The target was a tail assembly chaperone E/41/14-like protein from Actinomycetes.

Target sequence: MLTLKITGDNGFDDEVTAKPRHVLLFERVSGIPFSQLEDGISMANLYQLGHLVMKMTHPDVTPMKLSEFEETFDVLPVGGEQEPDPGHAGA

Starting antibody Fv, numbered sequentially along VH and along VL: VH: EVQLVQSGAEVKKPGESLKISCKGSGYTFTKHLMGWVRQMPGKGLEWMGDIRIAISKVYYSEKFKVQVTISADKSISTAYLQWSSLKASDTAMYYCARLQYHGSWFIKYWGQGTLVTVSS VL: DIVMTQTPLSLSVTPGQPASISCRSSQSLLDDYLTLTLHWYLQKPGQSPQLLIYEASNRHEGVPDRFSGSGSGTDFTLKISRVEAEDVGVYYCMQTNDKPFTFGQGTKVEIK

This is the structural model for those sequences.
Amino acid sequence: MLTLKITGDNGFDDEVTAKPRHVLLFERVSGIPFSQLEDGISMANLYQLGHLVMKMTHPDVTPMKLSEFEETFDVLPVGGEQEPDPGHAGA
Amino acid sequence: EVQLVQSGAEVKKPGESLKISCKGSGYTFTKHLMGWVRQMPGKGLEWMGDIRIAISKVYYSEKFKVQVTISADKSISTAYLQWSSLKASDTAMYYCARLQYHGSWFIKYWGQGTLVTVSS
Amino acid sequence: DIVMTQTPLSLSVTPGQPASISCRSSQSLLDDYLTLTLHWYLQKPGQSPQLLIYEASNRHEGVPDRFSGSGSGTDFTLKISRVEAEDVGVYYCMQTNDKPFTFGQGTKVEIK
Repeated sequence: MLTLKITGDNGFDDEVTAKPRHVLLFERVSGIPFSQLEDGISMANLYQLGHLVMKMTHPDVTPMKLSEFEETFDVLPVGGEQEPDPGHAGA
Repeated sequence: EVQLVQSGAEVKKPGESLKISCKGSGYTFTKHLMGWVRQMPGKGLEWMGDIRIAISKVYYSEKFKVQVTISADKSISTAYLQWSSLKASDTAMYYCARLQYHGSWFIKYWGQGTLVTVSS
Repeated sequence: DIVMTQTPLSLSVTPGQPASISCRSSQSLLDDYLTLTLHWYLQKPGQSPQLLIYEASNRHEGVPDRFSGSGSGTDFTLKISRVEAEDVGVYYCMQTNDKPFTFGQGTKVEIK
């Protein structure tokens, strides 16, 4: 499954793995099919997925709002899954 | 079993300082938010603020922002609410509230309350 | 701040009759991940508040099934199908969609 490296300004620094049910919720919320994620993920969608997974697994350290998460955390895919285009990190 | 045990009732005079406590037990203290709720005599519930214990980050509701300090000591699983200079208008019941996460935060456990009376 | 408005503020009910309490918010309480961030509490006389319903419709463990919650967006309802003497107290709705967390004014339920 998709594994993310997540680091936060608050000191969080770990890898998290999206479980199938997290991916399902992401698909319903975002409207982006799982098959499209396998072809590559935009930075905006990567951060939305990361926020969703972090709220479900580490709610104690995760900002409630996506906008705060985007401003204070960095999200990168890990390993053989898929990496976003490094030249477009500011999306 | 989860328990929130608050310090005892306080009778104070205006201008005095006060620190009340809420000790949590039966759960992982750092995995939850701890909030403070004020109930003035005969009135409803007001959210004063909360602490994300894992990262020691405090949020204050605007009306309480300069009036109180919220803190915690992880080593003894205790949250605190503190005044540097009490006013008669601080007379109220104060509850600690342990937030539970499911799909959102909600209060699952309440302390027994600490009655603070401030009078000349 | 999200304003929470409860109606009625006071309710006098004959034992065994239904009761209904409305809670309206100044903003939607549906969060980014489709959770309804509205909760109900009961404060019985002389006691701390206790959880009844979380996330609009989920009964907390031990809460009788005569209590039910419903609603979406900005409009939420707590229903008691048959009021009993032990249900006396003040009912509060609370939102946790955004900080500061806010409560409704409370609805005092009494038996007549």

All structures and binding changes here came from a computational model's assessment of each variant's interface, not from measurement.

The first candidate, VH Ile55Val in CDR-H2, was predicted to be neutral. Isoleucine rested against Asn10 in a target loop, and the shorter valine still reached it, so the extra carbon seemed to add little. The starting design remained the baseline.

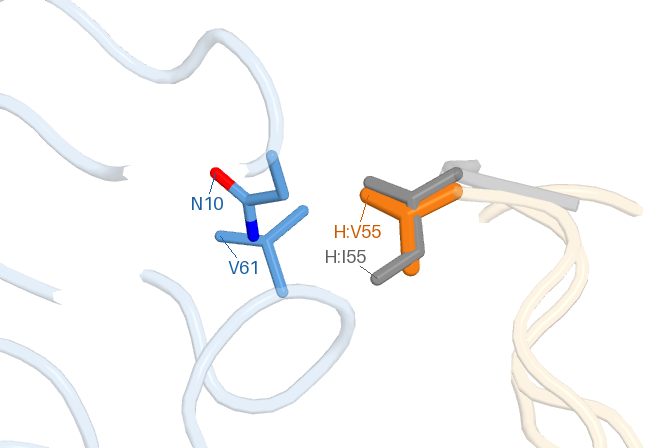
VH Ile55Val is shown with the old side chain in gray, the new one in orange, and target Asn10 and Val61 in blue. Throughout, dashed lines are the polar contacts of just the one model drawn; the description keeps to bonds found in a majority of the models.

With VH Tyr101Phe in CDR-H3, computed binding went up. Tyrosine had lain against target Lys55 and Pro59; phenylalanine kept both and added Met56, although VL Tyr33 lost touch with target Val29. A ring without a hydroxyl probably suited this largely nonpolar patch of methionine, proline and the lysine's carbon chain. The mutation entered the baseline.

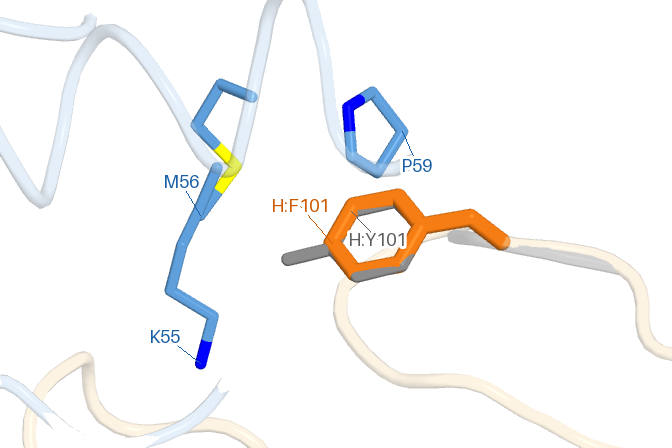
VH Tyr101Phe is shown beside target Lys55, Met56 and Pro59.

VH Arg52Lys in CDR-H2 left predicted affinity about the same and was not adopted. Arginine had hydrogen-bonded to the target backbone at Pro59 and Thr62, whereas lysine kept the positive charge but reached only Thr62. The bond to Pro59 apparently mattered little on its own.

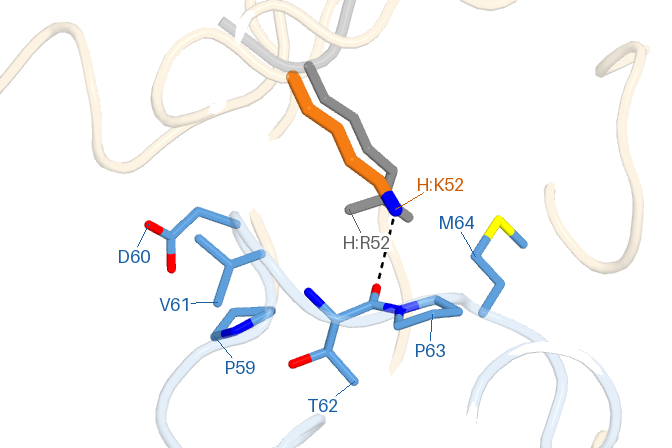
VH Arg52Lys appears with the target stretch from Pro59 to Met64.

The candidate carrying VH Lys31Asn in CDR-H1 was predicted to be deleterious and was set aside. Both side chains only grazed target Asp60, but VH Arg52 lost its hydrogen bonds to the target backbone at Pro59 and Thr62. Removing a positive charge near the aspartate may have loosened the fit of that loop.

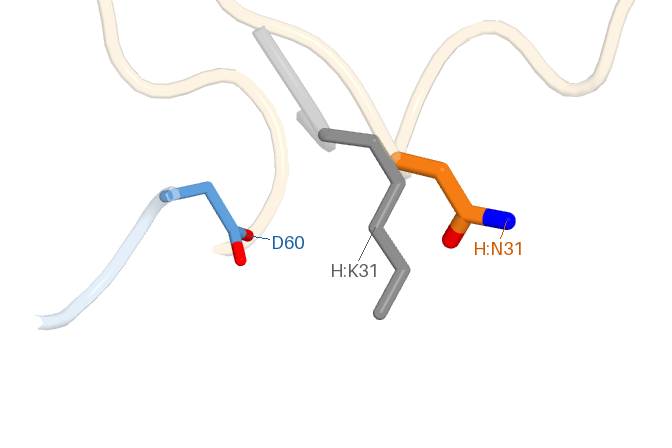
VH Lys31Asn is drawn next to target Asp60.

Computed binding fell sharply with VH Phe101Leu. The baseline ring had covered target Lys55, Met56 and Pro59, but the variant could not be placed reliably, leaving its contacts unknown. Since leucine is also hydrophobic, the result suggested a need for the broad, flat face that phenylalanine and tyrosine share. Phenylalanine stayed.

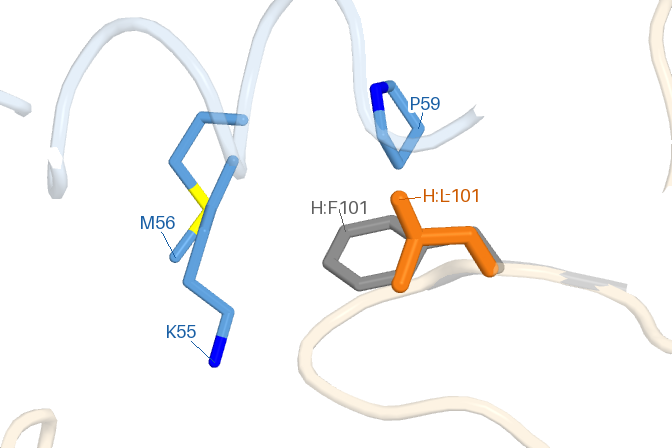
VH Phe101Leu is laid onto the baseline pose beside target Lys55, Met56 and Pro59.

On the other chain, VL Phe101Gln in CDR-L3 gave much lower predicted affinity and was dropped. This phenylalanine had sat against target Met64, and with glutamine no dependable binding arrangement emerged. Methionine packs well against aromatic rings, and a polar amide was probably a poor substitute.

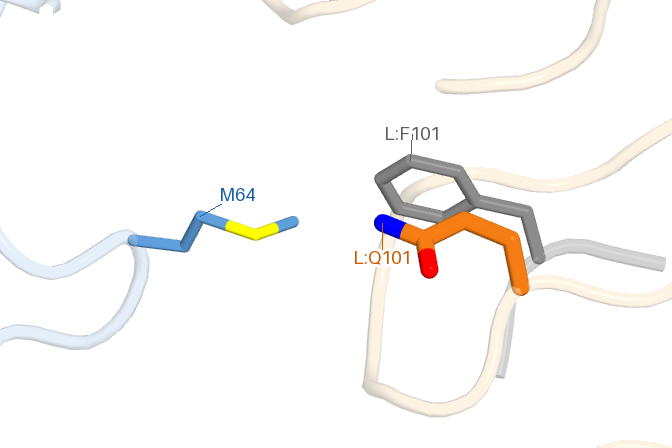
VL Phe101Gln is shown with target Met64.

VH Trp105Asp in CDR-H3 was predicted to be strongly deleterious, so the baseline held. Tryptophan had spanned target Pro59, Asp60 and Met64, while the variant's position on the target was uncertain. The mutation removed a large packing surface and would have put a negative charge near Asp60, either of which could have contributed.

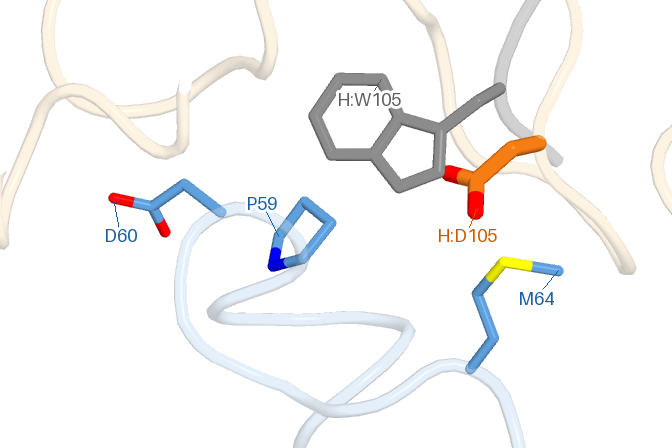
VH Trp105Asp appears among target Pro59, Asp60 and Met64.

An uncharged replacement at the same site, VH Trp105Val, also sent computed binding far down. Again there was no trustworthy pose to compare with tryptophan's contacts. Charge repulsion could not explain this result, so the likelier common cause was loss of the indole's reach across the target loop. Tryptophan was retained.

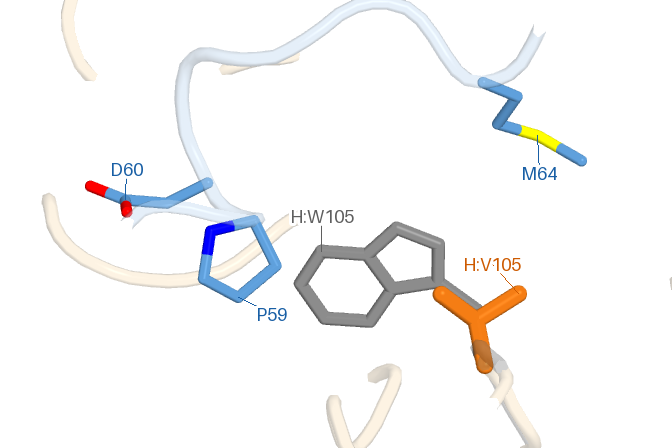
VH Trp105Val is superimposed on the baseline pose with target Pro59, Asp60 and Met64.

VL Asp32Glu in CDR-L1 was predicted to be beneficial. Aspartate had only brushed target Val29, whereas glutamate formed a hydrogen bond to the backbone of target Leu66. The neighboring VL Tyr33 also regained its contact with Val29. The added methylene plausibly let the same acidic group reach a backbone partner that had been too distant. This candidate became the baseline, now carrying VH Phe101 and VL Glu32.

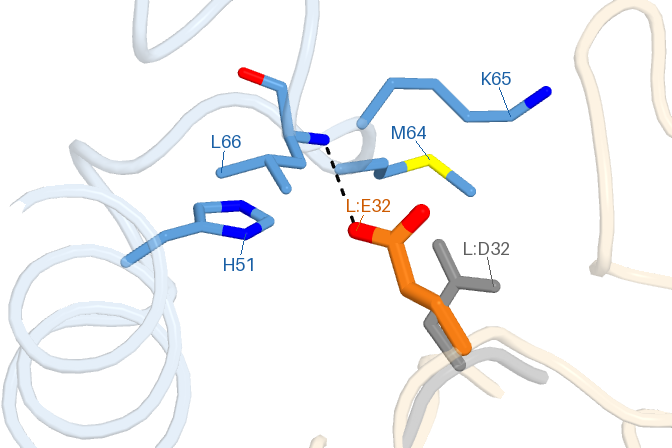
VL Asp32Glu is drawn with target His51, Met64, Lys65 and Leu66.

Predicted affinity was lower for VL Leu34Phe, also in CDR-L1. Leucine had leaned on Val29 in a target helix, and phenylalanine touched both Val29 and Arg28. The contacts did not explain the decline, though they showed that touching more of the target need not help. Leucine was kept.

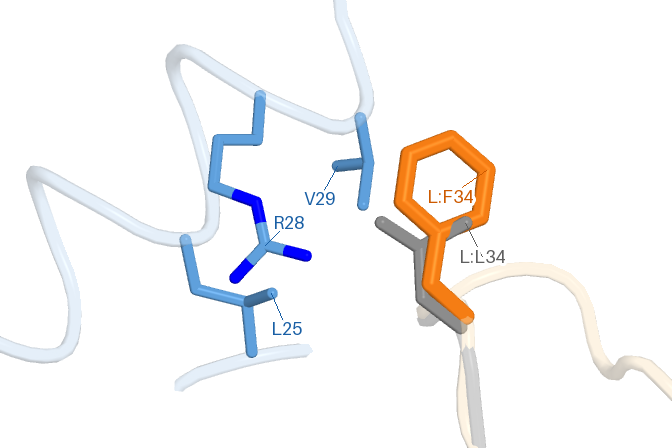
VL Leu34Phe is shown alongside target Leu25, Arg28 and Val29.

VH Arg52Tyr raised computed binding. In this baseline, arginine had hydrogen-bonded to the target backbone at Pro59, Asp60 and Thr62; tyrosine gave up those bonds and lay against Asp60. Nearby, VH Lys31 gained a salt bridge to Asp60, while target Glu68 traded its salt bridge with VH Lys57 for a hydrogen bond from VH Tyr59. The benefit may therefore have come from the wider rearrangement as well as from the ring's own packing. The mutation was carried into the baseline.

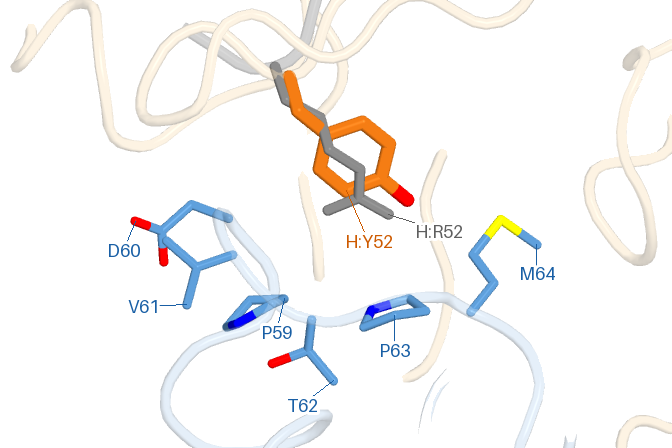
VH Arg52Tyr appears beside the target segment from Pro59 to Met64.

Against that baseline, VH Tyr52Lys was predicted to be highly deleterious and was discarded. Lysine exchanged the packing against target Asp60 for a hydrogen bond to the backbone of target Thr62. VH Lys31 lost its salt bridge, VH Trp105 lost contact with target Met64, and target Glu68 switched from VH Tyr59 back to VH Lys57. A flexible, positive side chain seemed unable to support the arrangement seen with tyrosine.

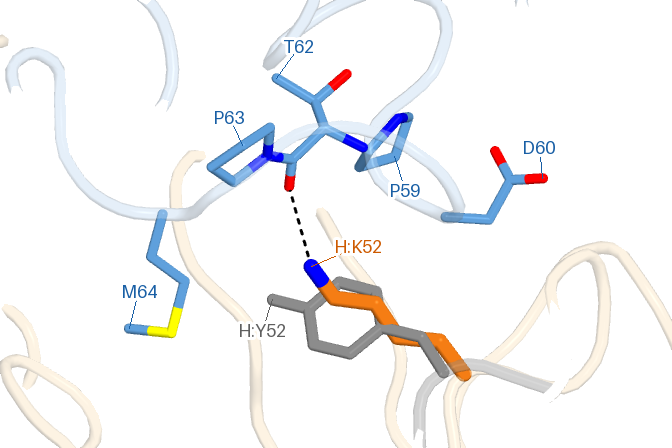
VH Tyr52Lys is shown with target Pro59, Asp60, Thr62, Pro63 and Met64.

VH Ile55Val, tried on the updated baseline, again made no appreciable difference to computed binding. Isoleucine now touched target Val61 as well as Asn10, and valine preserved both contacts. VH Tyr59 picked up some packing against target Glu68 without evident benefit, and isoleucine stayed.

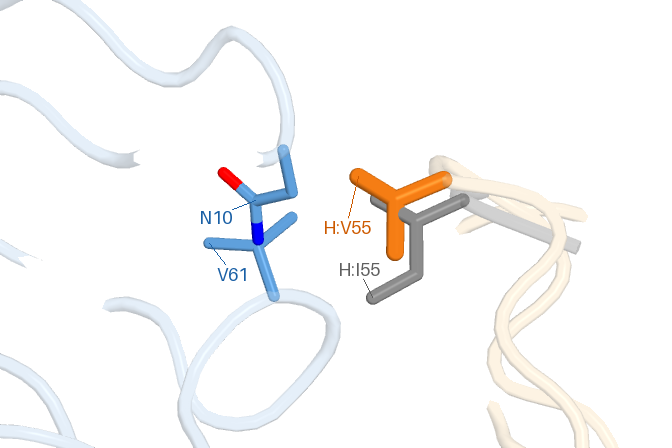
VH Ile55Val is drawn near target Asn10 and Val61.

The candidate VH Tyr52Leu had far lower predicted affinity and was not kept. Leucine still met target Asp60, but VH Ile55 lost target Val61, and target Glu68 paired with VH Lys57 in place of VH Tyr59. Contact with Asp60 was evidently not enough; a branched aliphatic side chain may have positioned the rest of CDR-H2 less well than the ring did.

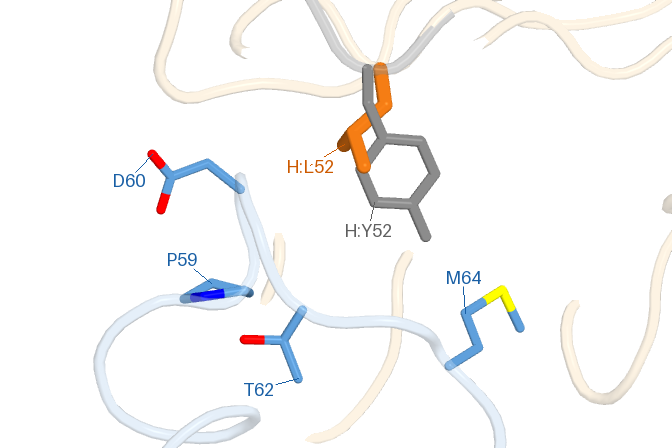
VH Tyr52Leu appears with target Pro59, Asp60, Thr62 and Met64.

VL Tyr33Phe brought computed binding steeply down. Tyrosine had nestled among Val29, His51, Leu52 and Lys55 on the target's helices and hydrogen-bonded to His51, while the variant yielded no reliable complex. Because only the hydroxyl was removed, that bond was probably important. The same chemical change had been favorable at VH position 101, where tyrosine showed no hydrogen bond to the target. VL Tyr33 remained in the baseline.

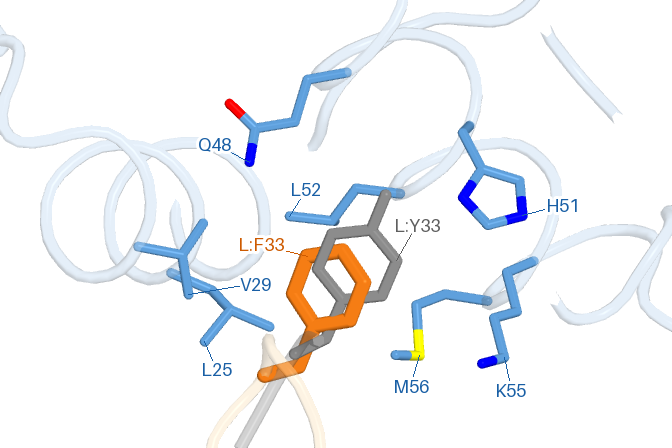
VL Tyr33Phe is overlaid on the baseline pose among target residues including Val29, His51, Leu52 and Lys55.

For VH Phe101Gln, predicted affinity was much lower, and the baseline was unchanged. Glutamine retained target Pro59 but lost Lys55 and Met56. VH Trp105 also slipped off target Asp60, and the salt bridge between VL Asp31 and target Lys55 disappeared. A new hydrogen bond from VH Tyr52 to the target's Thr62 backbone and a salt bridge from VH Lys57 to target Glu68 did not compensate. As with leucine at this position, the result pointed to a need for an aromatic ring.

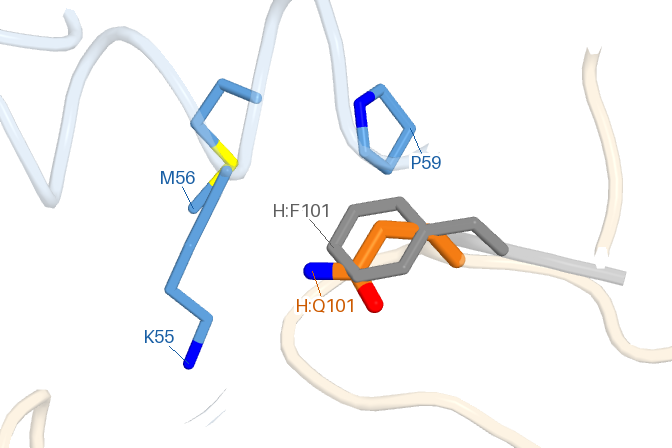
VH Phe101Gln is shown next to target Lys55, Met56 and Pro59.

VH Tyr52Phe was predicted to be deleterious, though less so than lysine or leucine there. Where tyrosine had rested on target Asp60, phenylalanine made only glancing contact with Pro59, Asp60 and Thr62, and target Glu68 again left VH Tyr59 for VH Lys57. The ring seemed to supply part of tyrosine's advantage and the hydroxyl the rest, perhaps indirectly, since it showed no hydrogen bond to the target in the baseline. Tyrosine was retained.

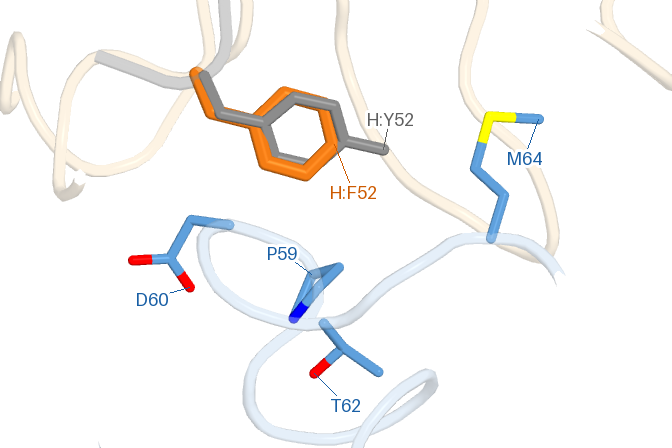
VH Tyr52Phe is drawn with target Pro59, Asp60, Thr62 and Met64.

The best design overall combined VH Arg52Tyr/Tyr101Phe with VL Asp32Glu. Its predicted affinity was far higher than that of the starting design, and its interface was modelled with confidence.

Final sequence: VH: EVQLVQSGAEVKKPGESLKISCKGSGYTFTKHLMGWVRQMPGKGLEWMGDIYIAISKVYYSEKFKVQVTISADKSISTAYLQWSSLKASDTAMYYCARLQFHGSWFIKYWGQGTLVTVSS VL: DIVMTQTPLSLSVTPGQPASISCRSSQSLLDEYLTLTLHWYLQKPGQSPQLLIYEASNRHEGVPDRFSGSGSGTDFTLKISRVEAEDVGVYYCMQTNDKPFTFGQGTKVEIK

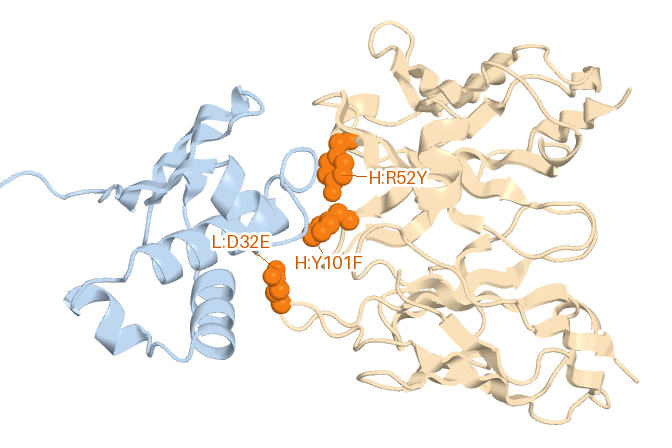
The whole final complex is shown with the target in pale blue, the binder in pale orange, and the side chains from VH Arg52Tyr/Tyr101Phe and VL Asp32Glu as orange spheres.

Taken together, the predictions favored a binder that set aromatic side chains along the target helix bearing His51 to Met56 and the loop running on to Met64. They preferred phenylalanine at VH 101 against target Lys55, Met56 and Pro59, tryptophan at VH 105 across Pro59, Asp60 and Met64, and phenylalanine at VL 101 on Met64. Tyrosine was favored at VL 33, where it hydrogen-bonded to target His51, and at VH 52 against target Asp60. Of the residues tried at VH 52, only tyrosine came with the hydrogen bond between VH Tyr59 and target Glu68.

Around that core, the predictions favored lysine at VH 31 near target Asp60, glutamate at VL 32 to reach the target's Leu66 backbone, and leucine at VL 34 on target Val29, while VH 55 accepted either isoleucine or valine. The salt bridge from VL Asp31 to target Lys55 and the contacts of VL Asn97, Asp98 and Lys99 with target Met64 or Lys65 were present in the best design, but those binder positions were never varied. The changes to avoid, on these predictions, were replacing a core aromatic with an aliphatic, polar or charged side chain, removing the hydroxyl from VL Tyr33 or VH Tyr52, exchanging VH Lys31 for asparagine, and enlarging VL Leu34 to phenylalanine.